Substitutions in a minibinder against a DUF1795 domain-containing protein

An arginine on one of the target's strands stood out in the starting model, where an isoleucine, an aspartate and a tyrosine of the binder all gathered around it. The target was a DUF1795 domain-containing protein, and the site was formed mostly of strands, with hydrophobic side chains set among acidic and basic ones.

Target sequence: MSLSQKIAAALDALPDIDALPCPLTVEDVPHRLTLNLTAAGPVGIAFDSLDFATAARSGWSSEDLKAWADRIASRVTYLMEPLVVLEHDKVGGEVELRSQAPTSRGDRRTYFEVRLHHQGRLKLLRIAVDEPSRQRHPTSCQMTREVLERLADDLVESVG

Starting binder, a helical design of 63 residues: MSEEEKKLIDELKDLKRVLEDPSYIELIPPELDEAYFNADPSEGDGIMKKIRKRIKEILEKLQ

This is the structural model for those sequences.
């Protein structure tokens, strides 16, 4: 089974909604995906974070990591906002992607933050900024099950 | 240890935590990450370089 098929099966196998929040981890060696799941319904899900890890490559040079980020930005086109590479931190061996522009509703702006690490790890978050206070905090990532499955497939394919 | 030094040490801990895990972003002062408001977030430095610069400043003050 592919990683996306394992996610679908794991979501279908979830016990009653009372078991949330919980981590949901699926593995299709050498890839692993973890959601810190906060809600799950027949069509949609919500999570605080998505963590993806892969051992498919034994090392990521600075150039490899940038190329991985570029493949993610080009493949993952169906989230609420398109992703762009914002920062390449060569000292920390990380690349940051972020929504090209935030989505605004009232006094609140939200956007995706994606951080890649040279050890083959990726974390995806949704960040909110409350305009009056300019305070930033993680918020819920919400998407359909179909989008999540597509995202899982694209994360695997992005590794190369 | 002075109150100023204690505050710097606490800030240093928070900054290192955010470098390790972006889910701790609320620990960072808003002035370090103006990129959230940019219409073109691909311009300028992101948060990680700014955090490293502030860490260096704190370490210099503590010496």
């Amino acid at each position: 089974m592919s990683l996306s098929q394992k996610i679908a099966a794991a979501l279908d196998a979830l016990p009653d909604i009372d078991a949330l929040p919980c981590p949901l981890t699926v593995e299709d060696v050498p890839h692993r995906l973890t959601l810190n799941l906060t809600a799950a319904g027949p069509v949609g899900i919500a999570f605080d974070s998505l963590d993806f890890a892969t051992a498919a490559r034994s090392g990521w040079s600075s150039e490899d990591l940038k190329a991985w980020a570029d493949r993610i930005a080009s493949r993952v086109t169906y989230l609420m906002e398109p992703l762009v590479v914002l920062e390449h931190d060569k000292v920390g061996g990380e690349v940051e992607l972020r929504s090209q522009a935030p989505t605004s509703r009232g006094d609140r702006r939200t956007y995706f933050e994606v951080r890649l690490h040279h050890q083959g790890r990726l974390k995806l978050l949704r960040i909110a900024v409350d305009e009056p206070s300019r305070q930033r905090h993680p918020t819920s990532c919400q998407m359909t099950r179909e989008v999540l499955e597509r995202l899982a497939d694209d994360l695997v394919e992005s590794v190369g | 240890m002075s109150e100023e030094e204690k505050k710097l040490i606490d800030e240093l801990k928070d900054l290192k935590r955010v470098l390790e895990d972006p889910s701790y972003i609320e620990l960072i002062p808003p002035e370090l990450d103006e990129a959230y408001f940019n219409a073109d977030p691909s311009e300028g430095d992101g948060i990680m370089k700014k955090i490293r610069k502030r860490i260096k400043e704190i370490l210099e003050k503590l010496q």

All structures and changes in binding were computational predictions, and none was checked by experiment. Each variant was made from the working design, meaning the best binder up to that point.

1. The first variant put glutamine in place of Val18, a residue of binder helix 1 that made a backbone hydrogen bond to target Arg115. This was predicted to diminish binding, and valine stayed. No reliable pose emerged, and the old contact did not explain the result, since glutamine offers the same backbone groups.

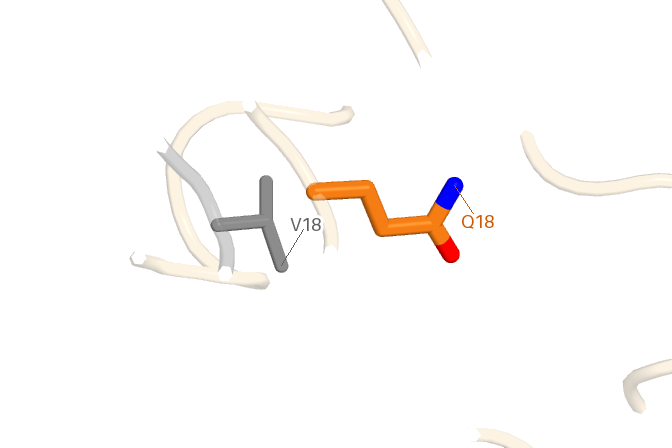
Glutamine (orange) in place of Val18 (gray), with target residues, blue in other close-ups, too distant to be drawn. In every panel, a dashed line is a polar contact in that particular model; a bond that most other predictions lack is treated as absent in the text.

2. Lysine in place of Glu26 came with isoleucine in place of Ala35. The loop glutamate had rested against target His137, while the alanine in helix 2 had no steady target contact. Predicted binding diminished sharply, and neither substitution was kept. The binder could not be placed confidently. Charge reversal near target Arg136 may have contributed, as may the added bulk in the helix.

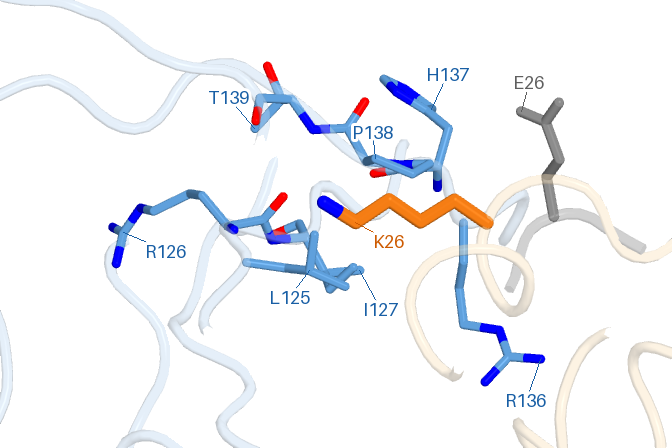
Lysine in place of Glu26, overlaid on the earlier pose near target Arg136, His137 and Pro138.

3. This variant carried aspartate in place of Gly46 and glutamate in place of Lys49. The loop glycine had grazed target Glu87, to which the helix 3 lysine made a backbone hydrogen bond. The pair was predicted to diminish binding greatly and was dropped. With the pose uncertain, repulsion between the new carboxylates and target Glu87 was only a plausible inference.

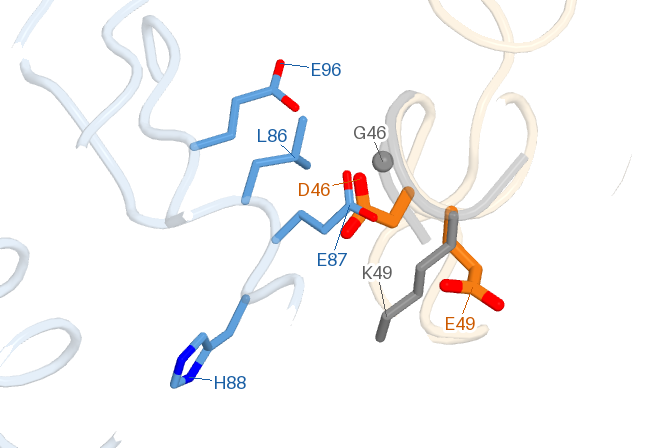
Aspartate in place of Gly46 and glutamate in place of Lys49, overlaid near target Leu86, Glu87 and His88.

4. Aspartate went in place of Val18, and arginine in place of Tyr36. The valine had its backbone bond to target Arg115, and the helix 2 tyrosine lay against target Arg98 and Arg136. Computed binding was much diminished, so the working design stood. No dependable complex resulted. An arginine between two target arginines would probably be repelled, though its effect was not isolated.

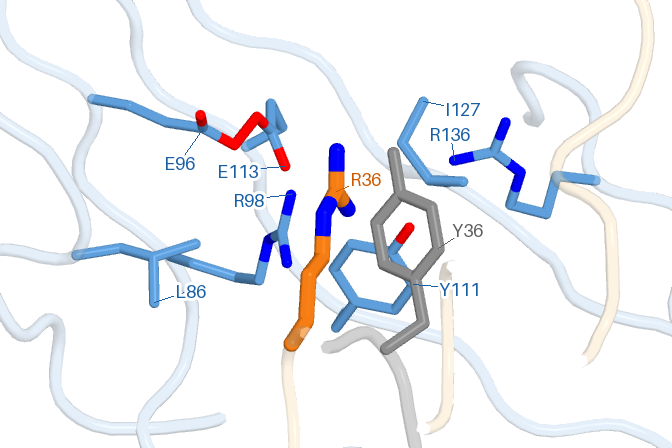
Arginine in place of Tyr36, overlaid among target Arg98, Tyr111, Glu113 and Arg136.

5. Methionine was tried in place of Asp33, which leaned on target Arg136 from helix 2 and formed a salt bridge with it. The substitution was predicted to diminish binding severely and was discarded. Although the new contacts were uncertain, a neutral side chain could not have kept the charge pairing, which was the likely cost.

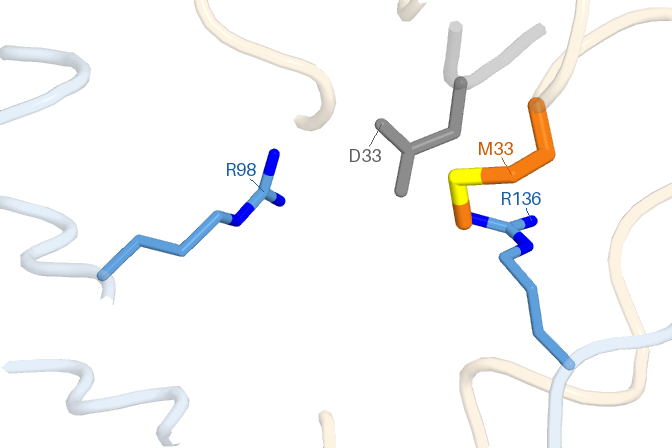
Methionine in place of Asp33, overlaid beside target Arg98 and Arg136.

6. Aspartate in place of Glu26 shortened the side chain that touched target His137. Predicted binding was about unchanged, and glutamate was retained. The pose shifted, with the aspartate forming a salt bridge to target Arg136. Binder Tyr36 gained a hydrogen bond to target Arg115, and binder Ala39 met target Leu86. However, binder Val18 and Leu19 lost their backbone bonds to target Arg115, and binder Asp21 lost its salt bridge to target Lys123. Gains and losses apparently cancelled.

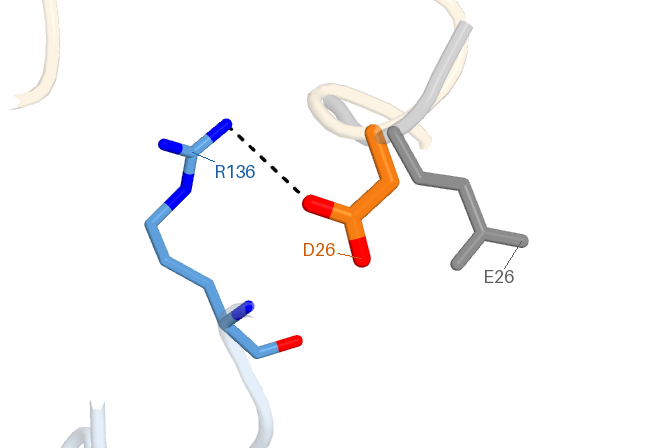
Aspartate in place of Glu26 beside target Arg136, with the old binder laid onto the new pose.

7. Arginine in place of Glu34 was paired with asparagine in place of Gly46. The helix 2 glutamate had packed against target Arg134 in a salt bridge, and the glycine had brushed target Glu87. Together they were predicted to diminish binding heavily, and both were set aside. The pose was unresolved. Turning a salt bridge into a meeting of like charges was one possible cause, and losing glycine's flexibility was another.

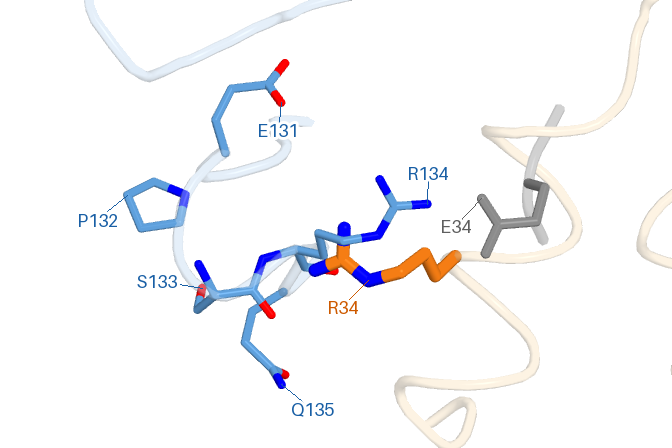
Arginine in place of Glu34, overlaid near target Glu131, Arg134 and Gln135.

8. The next variant had lysine in place of Glu5 and leucine in place of Met48. The helix 1 glutamate had no steady partner on the target. The methionine, in helix 3, made a backbone hydrogen bond to target Glu87 and lay against target Glu87, Asp89, Glu94, Glu96 and Arg115. The pair was predicted to boost binding greatly, and both substitutions entered the working design. The leucine kept the backbone bond and the packing with target Glu87 and Asp89, the lysine made no steady contact, and binder Tyr36 came off target Arg98. The less flexible leucine may have seated the helix better, but an effect of the changed overall charge could not be excluded.

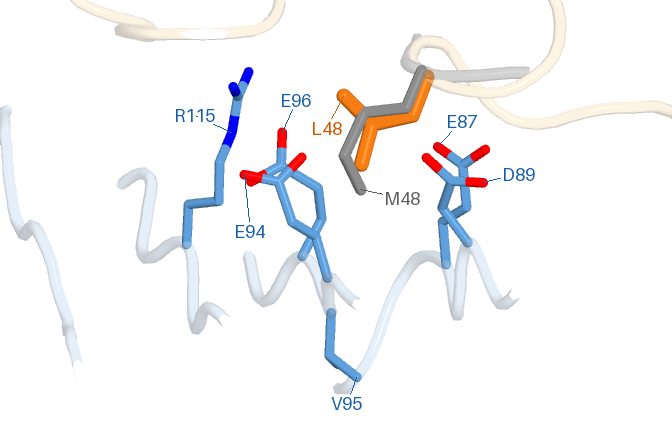
Leucine in place of Met48, among target Glu87, Asp89, Glu94, Glu96 and Arg115.

9. Glutamine was put in place of Asp33, which now formed salt bridges with target Arg98 and Arg136, along with packing and a backbone hydrogen bond to the latter. Modelled binding diminished steeply, and aspartate stayed. The glutamine only skimmed target Arg134, Gln135 and Arg136. Binder Tyr36 reached target Glu113 and binder Phe37 gained a backbone bond to target Arg98, while binder Ile25 left target His137. With polar glutamine faring poorly, as methionine had, the negative charge seemed to be what mattered.

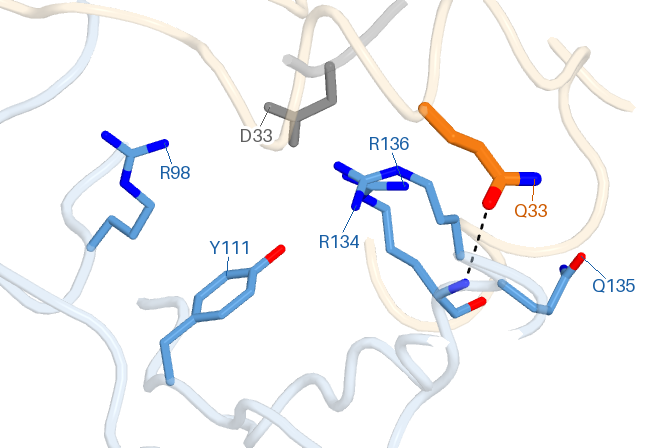
Glutamine in place of Asp33, near target Arg98, Arg134, Gln135 and Arg136.

10. Phenylalanine in place of Tyr36 accompanied arginine in place of Lys49. The tyrosine had hydrogen-bonded to the backbone of target Ser99, made a backbone bond to target Arg109, and touched target Ala101, Pro102 and Tyr111. The lysine had packing and a backbone bond with target Glu87. The variant was predicted to diminish binding by a wide margin and was not adopted. Phenylalanine kept only the packing with target Pro102 and Tyr111, and arginine only the backbone bond. The missing hydroxyl, the lost lysine packing or both could have been responsible.

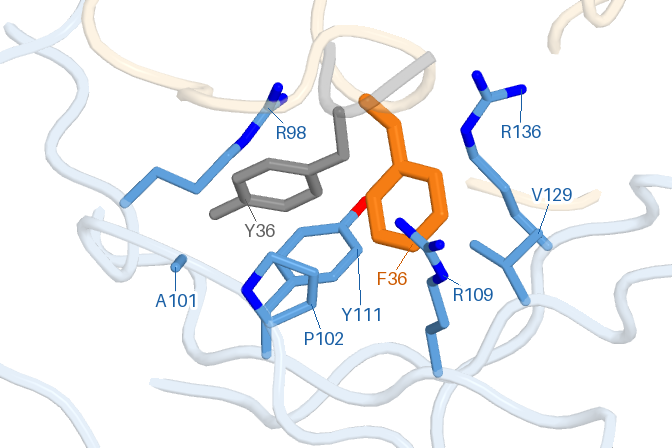
Phenylalanine in place of Tyr36, with target Ala101, Pro102, Arg109 and Tyr111.

11. Threonine went in place of Pro30, and valine in place of Arg52. The helix 2 proline had touched target Arg134, while the helix 3 arginine lay along target Asp89 and Val91, forming a salt bridge with the aspartate. Expected binding was greatly diminished, and neither was carried forward. No trustworthy pose was found. Valine lacks arginine's reach and charge, a likely cost, though the proline may also have mattered.

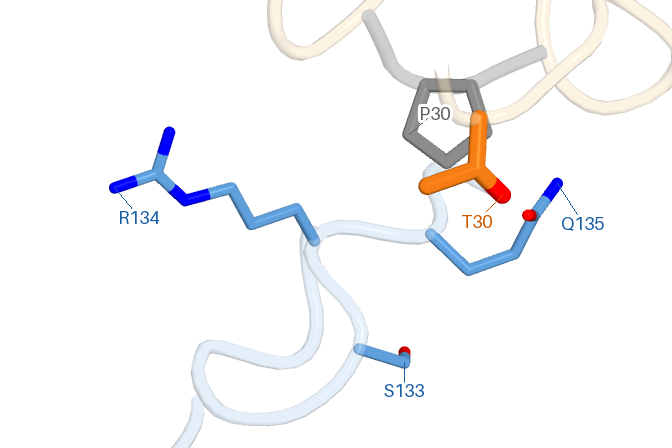
Threonine in place of Pro30, overlaid near target Ser133, Arg134 and Gln135.

12. Aspartate in place of Pro22 was combined with threonine in place of Arg52. The loop proline had nestled against target Arg115, Lys123 and Leu125, and the arginine against target Asp89 and Val91. The combination was predicted to diminish binding strongly and was rejected. Its placement was uncertain, but it had given up both a nonpolar ring and a salt-bridging charge, and either loss might have accounted for the result.

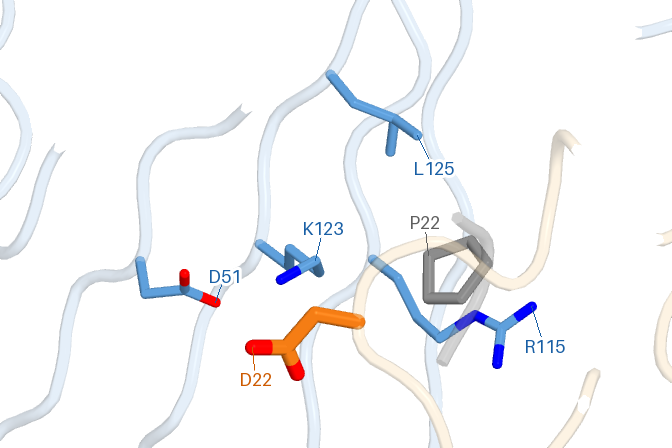
Aspartate in place of Pro22, overlaid near target Arg115, Lys123 and Leu125.

13. This variant had glutamate in place of Pro22 and isoleucine in place of Glu34. The proline sat against target Arg115, Lys123 and Leu125, whereas binder Glu34 by now only grazed target Arg136. Predicted binding diminished drastically, leaving the working design as it was. No clear pose emerged. Both acids tried at binder position 22 had fared poorly despite basic neighbours, suggesting that proline's shape counted, though neither was tested alone.

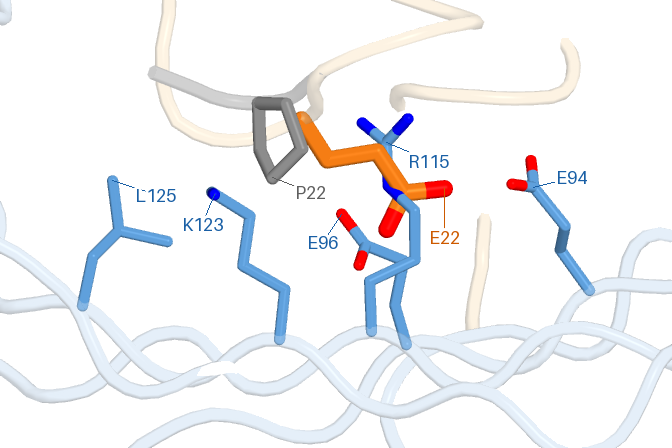
Glutamate in place of Pro22, overlaid near target Glu94, Arg115, Lys123 and Leu125.

14. Isoleucine in place of Gly46 came with arginine in place of Leu48. The glycine lightly touched target Glu87, while the leucine made a backbone bond to that residue and packed against it and target Asp89. The two were predicted to diminish binding greatly and were dropped. The model gave no firm placement. Nearby target acids might have suited arginine, but repulsion from target Arg115, or strain from a branched residue in the loop, may have prevailed.

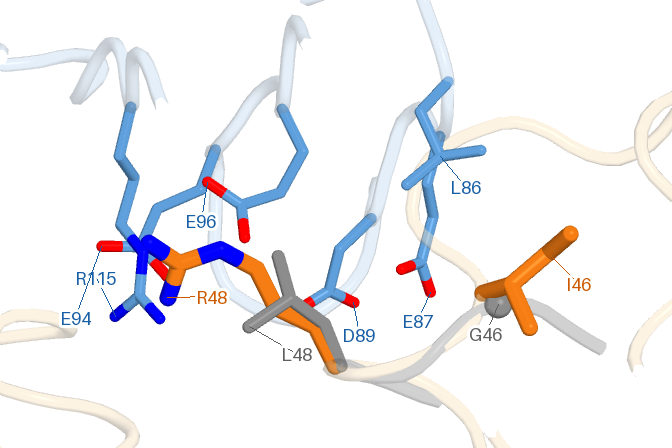
Isoleucine in place of Gly46 and arginine in place of Leu48, overlaid near target Glu87, Asp89 and Arg115.

15. Tyrosine was tried in place of Leu19, a helix 1 residue with a backbone hydrogen bond to target Arg115. It was predicted to boost binding and joined the working design. The tyrosine kept that bond, lay against target Glu94 and hydrogen-bonded to target Asp89. Binder Ile28 gained packing with target Arg136, and binder Tyr36 gained packing with target Arg98 and a hydrogen bond to target Tyr111. Binder Asp33 lost its backbone bond to target Arg136, and binder Leu48 its contact with target Asp89. A ring tipped with a hydrogen-bond donor probably suited this acidic patch better than leucine had.

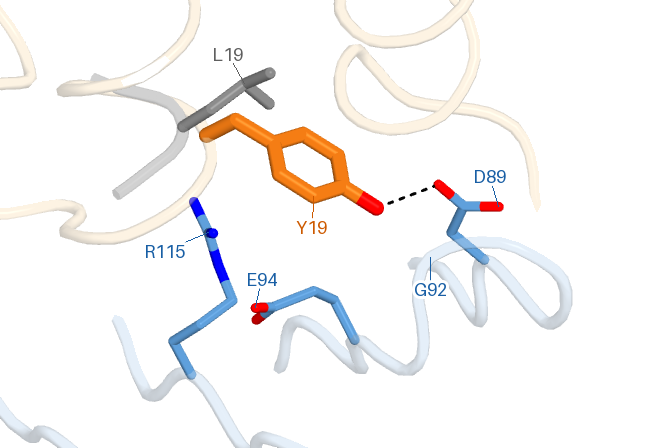
Tyrosine in place of Leu19, with target Asp89, Gly92, Glu94 and Arg115.

16. Glutamate was put in place of Lys49, which made a backbone bond to target Glu87 and rested against target Glu87 and Asp89. Computed binding diminished sharply, and lysine was kept. The pose was unreliable, but repulsion from those acids was the likely reason. This substitution alone could therefore have explained variant 3.

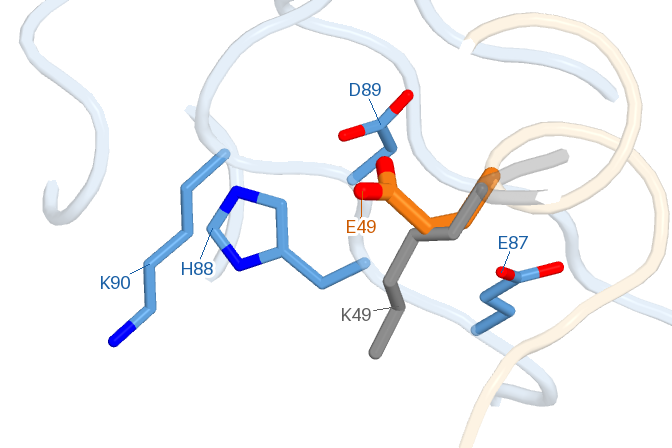
Glutamate in place of Lys49, overlaid near target Glu87, His88, Asp89 and Lys90.

The best design overall was variant 15, with lysine in place of Glu5, tyrosine in place of Leu19 and leucine in place of Met48. Its interface was modelled confidently, and it was predicted to bind far better than the starting binder.

Final sequence: MSEEKKKLIDELKDLKRVYEDPSYIELIPPELDEAYFNADPSEGDGILKKIRKRIKEILEKLQ

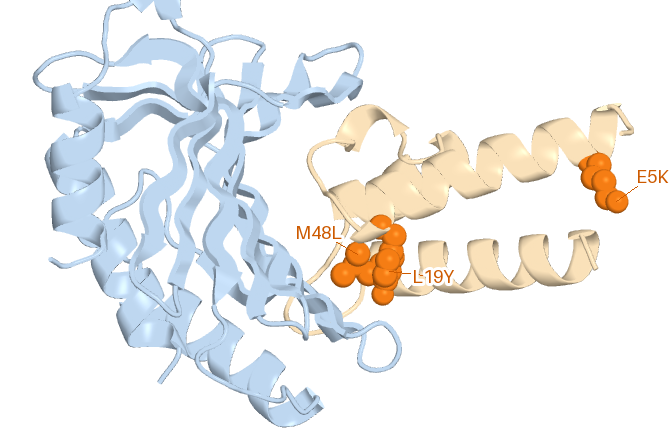
The final complex, with the target pale blue, the binder pale orange and the side chains that differ from the start as orange spheres.

The predictions favored a binder that matched each charged region of this target. Along the target's acidic Glu87 and Asp89, that meant backbone hydrogen bonds from binder residues 47 to 49, lysine at 49 and a hydrogen-bonding tyrosine at 19. Leucine at 48 and arginine at 52 also appeared suitable, on evidence from paired substitutions only. Facing target Arg136, the predictions favored a negative charge at binder position 33 and, less certainly, tyrosine at 36, while either acid served at 26. Binder Pro22, Ile25 and Phe37 supplied nonpolar cover for target Leu125, Ile127 and Val129 respectively, and binder Asp21 paired with target Lys123. The clearest things to avoid in the binder were a neutral residue at 33, an acid at 49 and, less severely, glutamine at 18. Every variant that replaced binder Pro22 or Gly46 was also disfavored, though always alongside a second substitution.